The target is a cytoplasmic protein from Enterobacterales.

Target sequence: MIKFQDFRKRYSEVLKVEDEEKKSFQKVAGMIVRHFESSLDLEYSQYPVTFSGNPAENNILLSYVFIATEKGGRHVELKALRPDKKGALSFYVCLTVDKSTMSYPKRTLYARLSLRCNGDGFTVTVGEEAIETDLSKYPTEAELAAISEATKHVMLIELGSDAPKRKY

Starting minibinder: GLKREYEKLKELFKGLPALSPIAYHFEDQYEKIMANPNASPEEIEKFRKMMRAGARFVKRIDREARAAQ

Backbone model:
Amino acid sequence: MIKFQDFRKRYSEVLKVEDEEKKSFQKVAGMIVRHFESSLDLEYSQYPVTFSGNPAENNILLSYVFIATEKGGRHVELKALRPDKKGALSFYVCLTVDKSTMSYPKRTLYARLSLRCNGDGFTVTVGEEAIETDLSKYPTEAELAAISEATKHVMLIELGSDAPKRKY
Amino acid sequence: GLKREYEKLKELFKGLPALSPIAYHFEDQYEKIMANPNASPEEIEKFRKMMRAGARFVKRIDREARAAQ
């Protein structure tokens, strides 16, 4: 006899599997973002915003590299990332650029990434042109570097879309 | 009130998208304060002071940007 308890047990099993899949996506997204940040050789990972002339007052620290769920969007944590109903995880890798930590203006560049399962690994799509590359179950340095360089390329194109005419 | 003060600050940021990460910081702090029924008057006043300092900062950056035009 099937009873309500049996539905509850099955539902719990389904939720557990979904949670494990979500965490797998988030772990790989984290590896991608960490590699991207490390590959930039940033002098500082954060910059201060000082509202008064006194650095000891009203400071906040903002990250040069962060992730967002939409272009122009806020910094989100990895745990906020969710696969869509088609089983793909999409997010933006974001990089703030400036002349120095204390200077303005600053500009934030956004590169869209999408992850899909591919066997026991992933297919990663970078940018709006949807250039694809693969990640194995245990991503290698070379695989992560390929994604990092593609991400930088997308950001450089965005930055240079208003590039001045070349002068000689 | 606090909401009105925050809304005025938020409006200042609309003209300066390069400052969006700072605007998001204030939004996060505002939401934290509003979600906490036990926020002390001292915490609220500290946030108000921060918003006023932030408003001065945004206005300064805006003036500098206009002067460069």

All structures and effects on binding here are computed estimates, untested by experiment.

## Step 1: E27S/F57V

In the starting binder, Glu27 on helix 2 forms a salt bridge with target Arg74, while Phe57 on helix 3 lies against target Val49, Phe51 and Tyr104. The predicted effect of replacing both is negative. The variant cannot be placed reliably, so its contacts are unknown, though giving up both a charge pair and a large ring is a plausible cause.

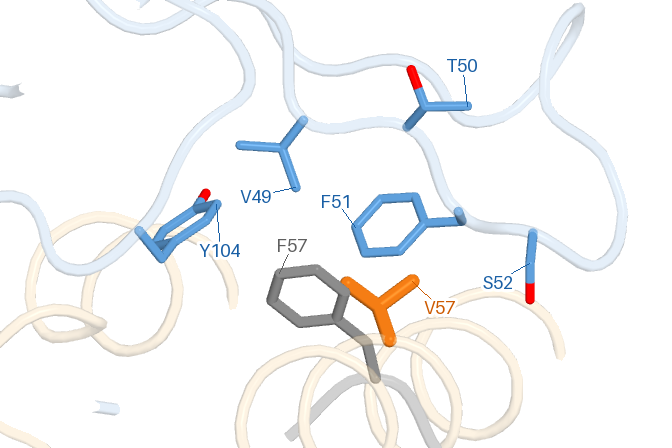
Binder change F57V, with the old side chain gray and the new one orange, beside target Val49, Phe51 and Tyr104 in blue. In every panel, a dashed line is a polar contact in that particular model; some don't hold up in repeat predictions, and the text doesn't count them.

## Step 2: I22R/F57Y

Binder Ile22, on helix 2, rests on target Val49, part of the patch that binder Phe57 covers. The pair is disfavored by the calculation relative to the start. No dependable binding mode emerges. A charge and a hydroxyl may be costly to bury on this nonpolar surface, but their effects cannot be separated.

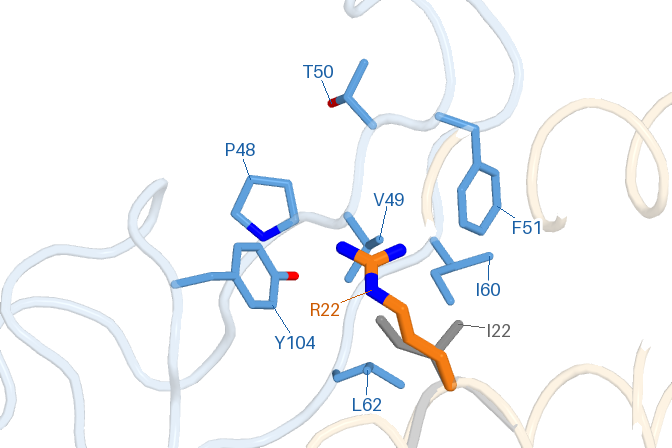
Binder change I22R, laid onto the earlier design's pose, near target Val49, Phe51, Ile60 and Leu62.

## Step 3: I22V/Y24N/M50L

Besides shortening binder Ile22 over target Val49, this step replaces Tyr24, which hydrogen-bonds to the target's Gly72 backbone and lies along Gly73 and Arg74. It also replaces binder Met50, which meets target Phe51 and Asn58 from helix 3. The result is inferior by the score, and the start remains the running best. The placement is too uncertain to show which change is responsible.

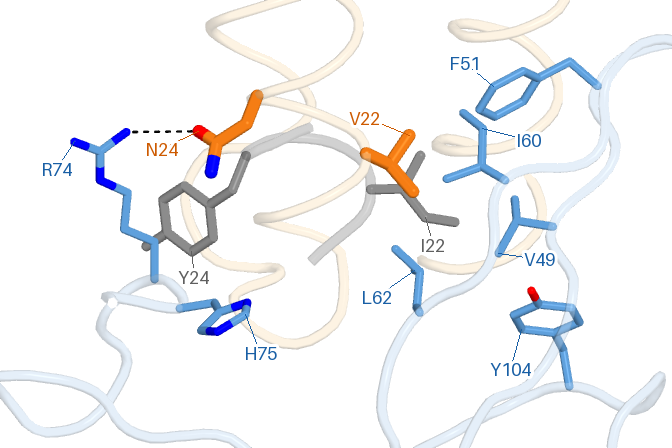
Binder changes I22V and Y24N, with target Val49, Phe51, Arg74 and His75.

## Step 4: A18S/S20Q/I22V

Ala18, in the binder loop before helix 2, only grazes target Lys106. Binder Ser20 has no consistent partner, and Ile22 sits on target Val49. The modelled interaction gets much stronger, and this becomes the running best.

Ser18 now lies against target Pro105 and hydrogen-bonds to the Lys106 backbone. Binder Val22 keeps the contact with target Val49, while Gln20 still has no partner. Elsewhere, binder Glu31 gains a salt bridge to target Arg74, and binder Arg60 a hydrogen bond to the target's Thr50 backbone. The serine may pin the loop while the smaller valine lets the helix settle, though no single change can claim the gain.

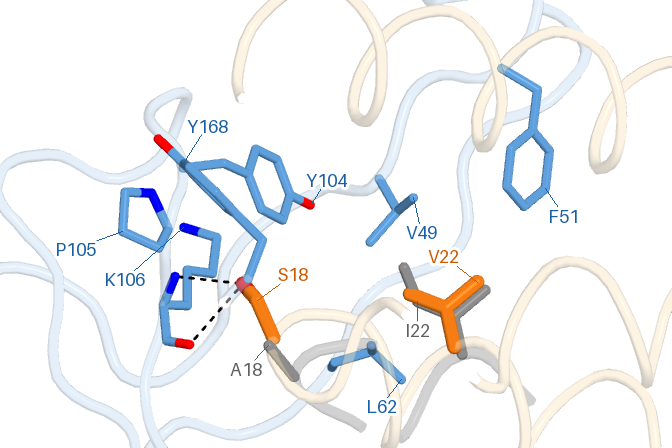
Binder changes I22V and A18S, with target Val49, Phe51, Pro105 and Lys106.

## Step 5: F26I

Binder Phe26, on helix 2, leans on target Phe51. With isoleucine there, the predicted effect is about neutral, and the running best keeps phenylalanine. Ile26 reaches the same target ring, suggesting that nonpolar bulk serves here without having to be aromatic.

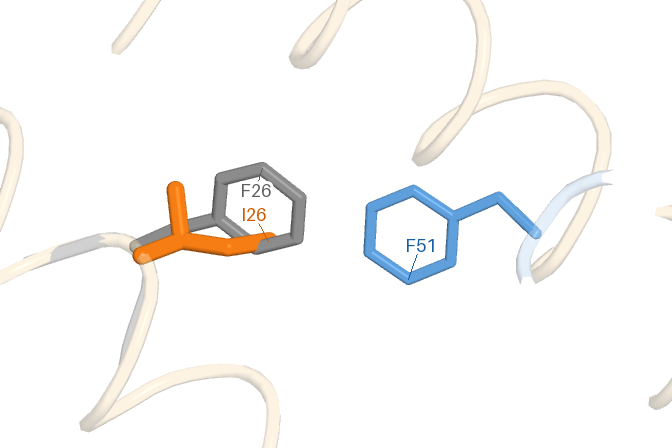
Binder change F26I beside target Phe51.

## Step 6: P21Q

Pro21, near the start of binder helix 2, makes only glancing contact with target Tyr47, Leu62 and Thr108. Glutamine is favored by the calculation and is carried forward. It lies against target Phe66 and hydrogen-bonds to the target's Gly73 backbone and Tyr110. The likely advantage is a side chain long enough to deliver an amide to polar groups that proline cannot engage.

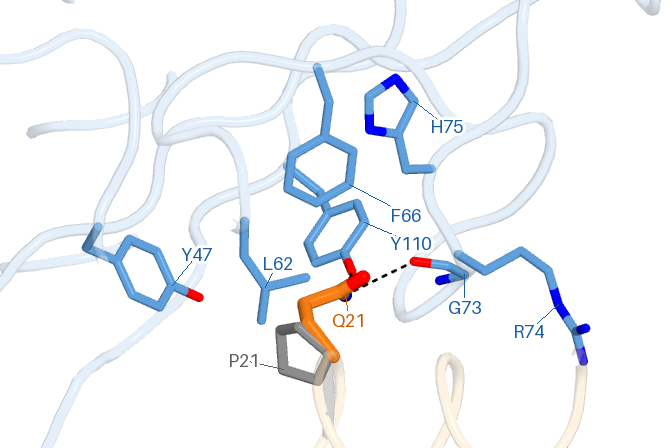
Binder change P21Q among target Tyr47, Phe66, Gly73 and Tyr110.

## Step 7: Q21T

Threonine replaces binder Gln21, which links target Phe66, Gly73 and Tyr110. The predicted effect is strongly negative, so glutamine stays. Thr21 still touches target Phe66 and finds a hydrogen bond to Tyr47, and binder Ile61 picks up target Tyr168. The bonds to target Gly73 and Tyr110 are gone, however, probably because threonine is too short to reach them.

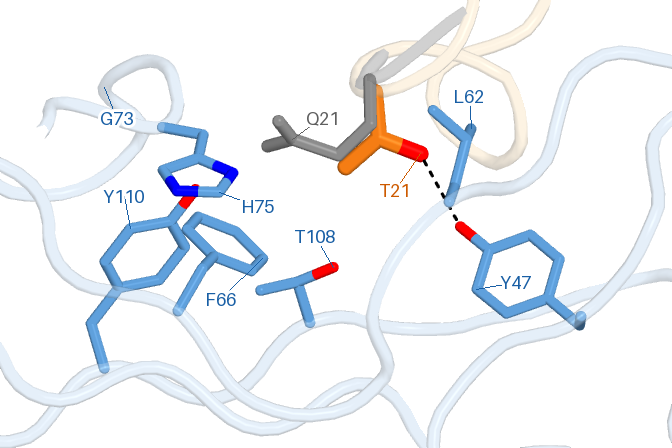
Binder change Q21T, with target Tyr47, Phe66, Gly73 and Tyr110.

## Step 8: G15N/Y24N

Gly15 in the binder loop just brushes target Tyr168. Binder Tyr24 covers target Gly72 through Arg74 and bonds to the Gly72 backbone. By the score, this variant is inferior to the running best.

Asn15 remains marginal, while Asn24 touches target Arg74 and bonds to the Gly73 backbone. Binder Gln21 loses its own bond to that backbone and gains one to target Thr108, and binder Glu27 loses its salt bridge. The smaller residue at 24 may be unsettling its neighbors, although a cost from removing the loop glycine is also possible.

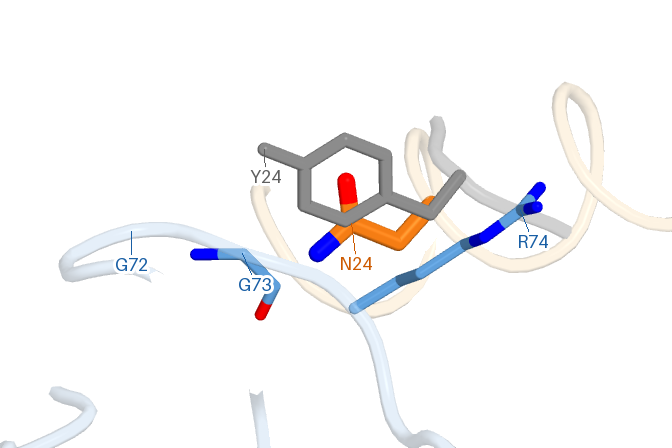
Binder change Y24N beside target Gly72, Gly73 and Arg74.

## Step 9: S18D/V22I/A53G

In the running best, Ser18 touches target Pro105 and Tyr168 and bonds to the Lys106 backbone. Binder Val22 meets target Val49, and Ala53 on helix 3 meets target Phe51. The modelled interaction gets weaker.

Asp18 retains only target Pro105, and binder Leu16, Pro17 and Ala65 all lose target Tyr168. Gly53 hardly reaches target Phe51. Ile22 spreads onto target Phe51 and Tyr104, and binder Met50 gains target Asn58, but these additions do not compensate. A looser loop is one plausible explanation, since aspartate cannot donate a hydrogen bond as the serine hydroxyl can.

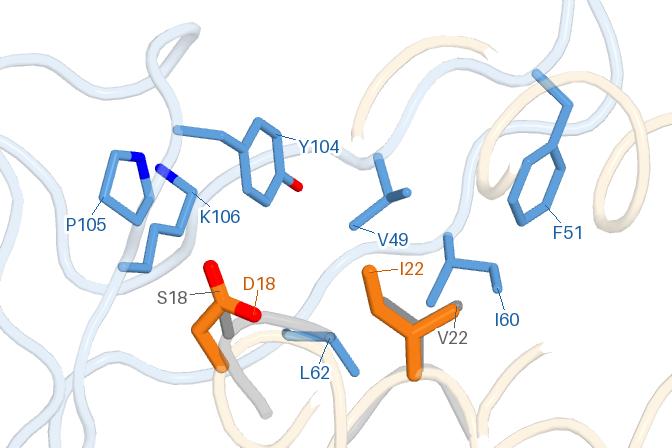
Binder changes V22I and S18D, with target Val49, Phe51, Tyr104, Pro105 and Lys106.

## Step 10: L16Q/S18N/F57I

Binder Leu16 rests on target Tyr168, Ser18 holds target Pro105, Lys106 and Tyr168, and Phe57 spans target Val49, Phe51 and Tyr104. The calculation strongly disfavors the combination.

The binder shifts on the target. Gln16 has no regular partner, Asn18 keeps only target Pro105, and Ile57 touches target Val49, Thr50 and Phe51 but misses Tyr104. Binder Phe26 and Ala53 leave target Phe51, with Phe26 and Met50 now meeting target Ile60. Weakening the loop and helix 3 anchors together may be what lets it slide.

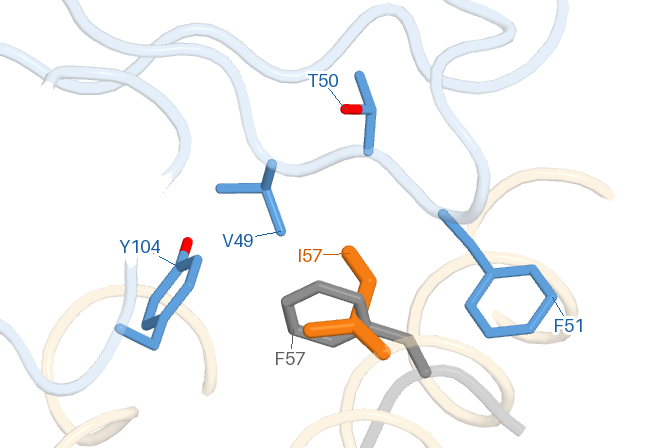
Binder change F57I against target Val49, Thr50, Phe51 and Tyr104.

## Step 11: Q21W/V22N/H25W

All three changes fall on binder helix 2, where Gln21 engages target Phe66, Gly73 and Tyr110, Val22 touches target Val49, and His25 touches target Ile60. This variant is far inferior by the score. It has no trustworthy placement to interpret. Two tryptophans could crowd the interface, and asparagine is a poor chemical match for a valine surface.

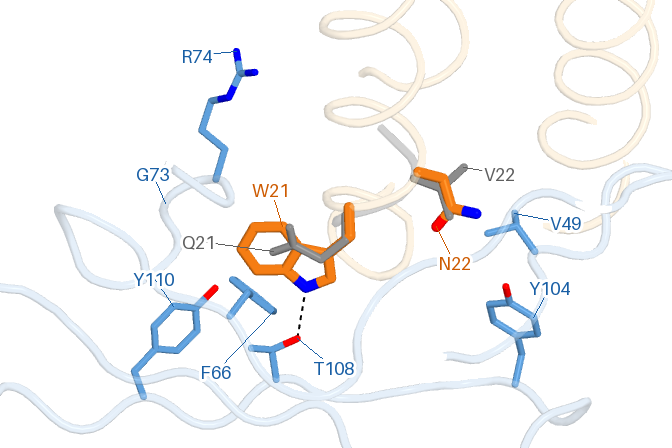
Binder changes Q21W and V22N, with target Val49, Phe66, Gly73 and Tyr110.

## Step 12: L19S

Leu19 extends from the binder loop onto target Tyr104. With this change alone, the modelled interaction gets much weaker. Ser19 scarcely reaches the ring, and binder Pro17 loses target Tyr168. The leucine therefore seems both to cover an aromatic surface and to hold the neighboring loop in position, jobs for which serine is too small and polar.

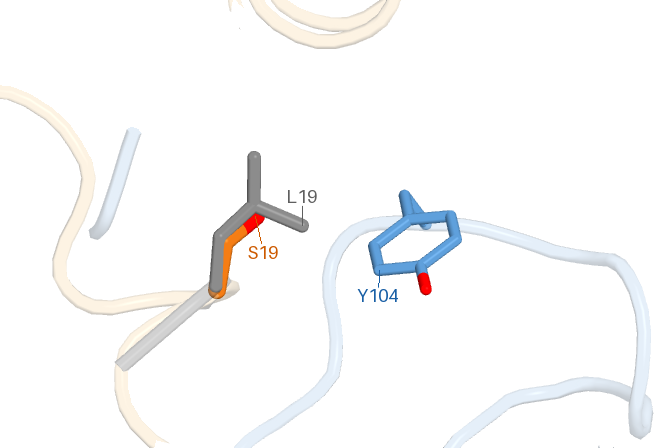
Binder change L19S beside target Tyr104.

## Step 13: Q21P/M50L

Binder Gln21, the partner of target Phe66, Gly73 and Tyr110, reverts to proline, while Met50, now only skimming target Phe51, becomes leucine. The predicted effect is negative. Leu50 makes fuller contact with that ring, but Pro21 returns to faint contacts with target Tyr47, Leu62 and Thr108. Given step 6, the lost glutamine hydrogen bonds are the likelier cause.

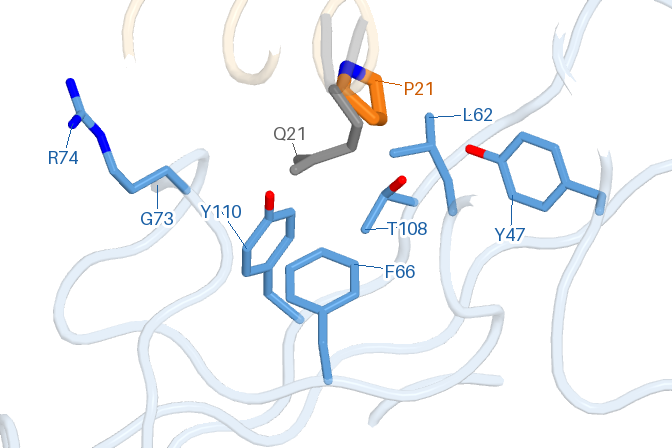
Binder change Q21P among target Tyr47, Leu62, Phe66, Gly73 and Tyr110.

## Step 14: E27Q/E31R/F57A

Binder Glu27 and Glu31 both form salt bridges with target Arg74, and Phe57 covers target Val49, Phe51 and Tyr104. These changes are heavily disfavored by the calculation.

Gln27 keeps a hydrogen bond to target Arg74, but Arg31 puts a positive charge beside it. Ala57 reaches only target Phe51, and binder residues 16 to 18 lose target Tyr168. Charge repulsion and lost nonpolar contact probably both contribute, in unknown shares.

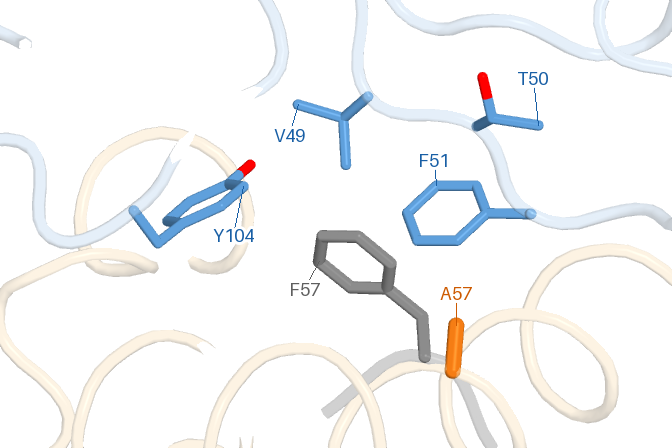
Binder change F57A, with target Val49, Thr50, Phe51 and Tyr104.

## Step 15: G54A/A65I

On binder helix 3, Gly54 lies at the edge of target Phe51 and Ala65 touches target Tyr168. The variant is superior by the score and becomes the running best.

Ala54 now sets its methyl group against target Phe51, and Ile65 reaches target Tyr104 and Pro105 as well as Tyr168. Binder Leu16 and Ser18 give up close contact with target Tyr168. Both larger side chains appear to fill spare room beside target rings, although either could account for most of the gain.

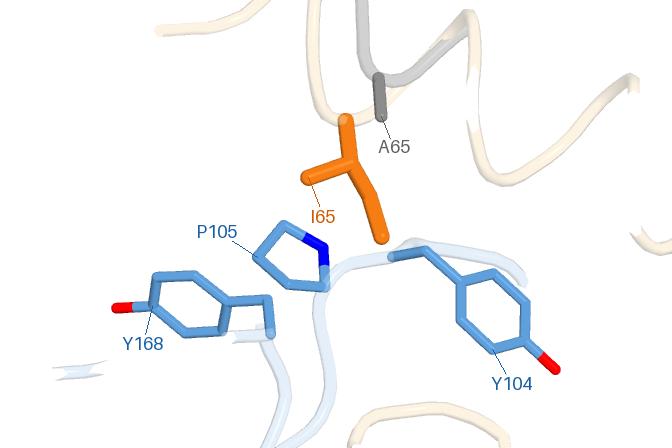
Binder change A65I beside target Tyr104, Pro105 and Tyr168.

## Step 16: L16P/E27Q

Binder Leu16 now only brushes target Tyr168, while Glu27 still pairs with target Arg74. The predicted effect is large and negative, and the model cannot settle on a position for the binder. Proline may distort the loop, and glutamine removes a charge facing the arginine, but there are no reliable contacts to test either idea.

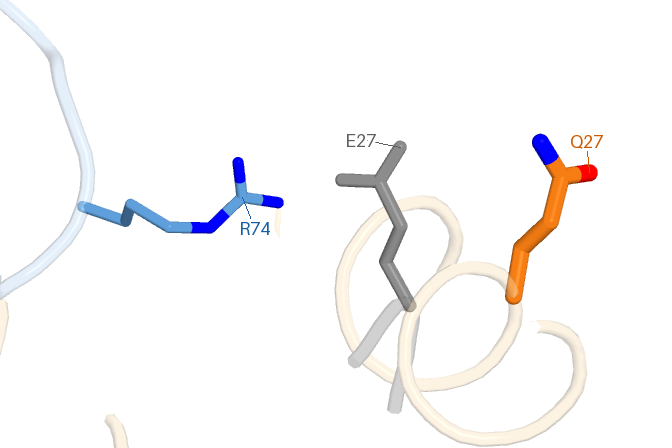
Binder change E27Q, laid onto the earlier design's pose, beside target Arg74.

## Step 17: S18A/F26M/E27H

Binder Ser18 touches target Lys106 and bonds to its backbone, Phe26 meets target Phe51, and Glu27 pairs with target Arg74. The modelled interaction gets weaker, so none of the changes is kept.

Ala18 touches target Pro105 but lacks the hydrogen bond, and His27 hardly engages target Arg74. Met26 stays on target Phe51, and binder Arg60 gains a bond to that residue's backbone. Since position 26 tolerates isoleucine, the lost polar interactions are the more likely cause.

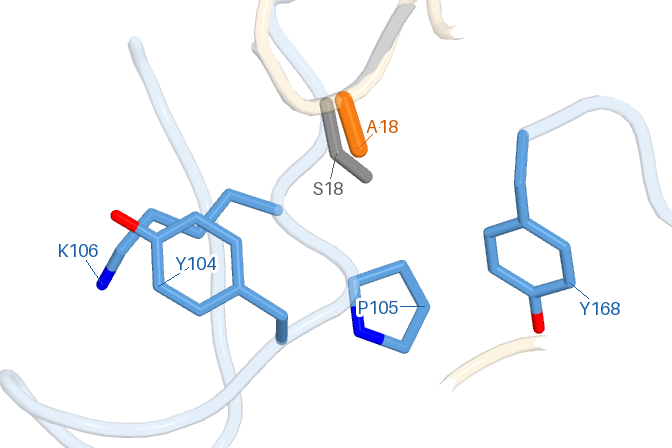
Binder change S18A, with target Tyr104, Pro105, Lys106 and Tyr168.

## What the predictions favor

The best design overall comes from step 15. It carries A18S/S20Q/P21Q/I22V/G54A/A65I, has a confidently modelled interface, and is far superior to the start by the score.

Final sequence: GLKREYEKLKELFKGLPSLQQVAYHFEDQYEKIMANPNASPEEIEKFRKMMRAAARFVKRIDREIRAAQ

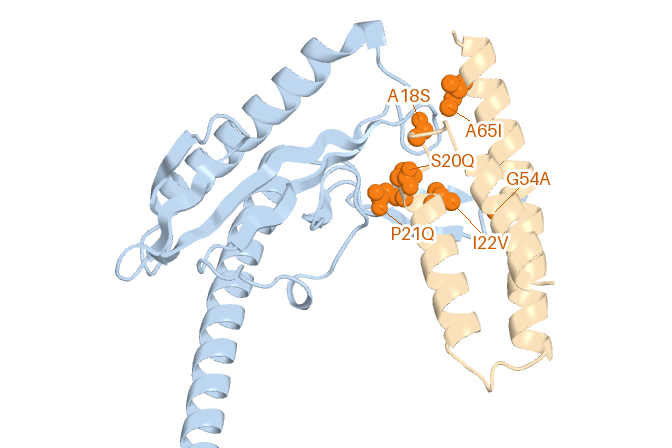
The whole final complex, with the target pale blue, the binder pale orange and the side chains that differ from the start as orange spheres.

The predictions favor nonpolar cover over target Val49, Phe51 and Tyr104. On the binder, that means leucine at 19, whose importance is tested on its own, and probably phenylalanine at 57, since every combination replacing it loses ground. Binder Val22, Ala54 and Ile65 complete the cover, though each arrives with other changes. Position 26 accepts phenylalanine or isoleucine about equally, and neighboring His25 rests on target Ile60.

Around this patch, they favor polar side chains with suitable reach. Binder Gln21, bonding to target Gly73 and Tyr110, has the clearest support. Evidence from combined changes also points to Ser18 for the target's Lys106 backbone, Tyr24 along target Gly72 to Arg74, and an acidic helix 2 surface, Glu27 alongside the unvaried Asp28, facing target Arg74.

On the binder, the calculations argue against a small polar residue at 19 and threonine or proline at 21. More tentatively, they discourage polar or charged residues at 22, tryptophans at 21 and 25, proline at 16, and neutralizing or reversing the negative charge beside target Arg74.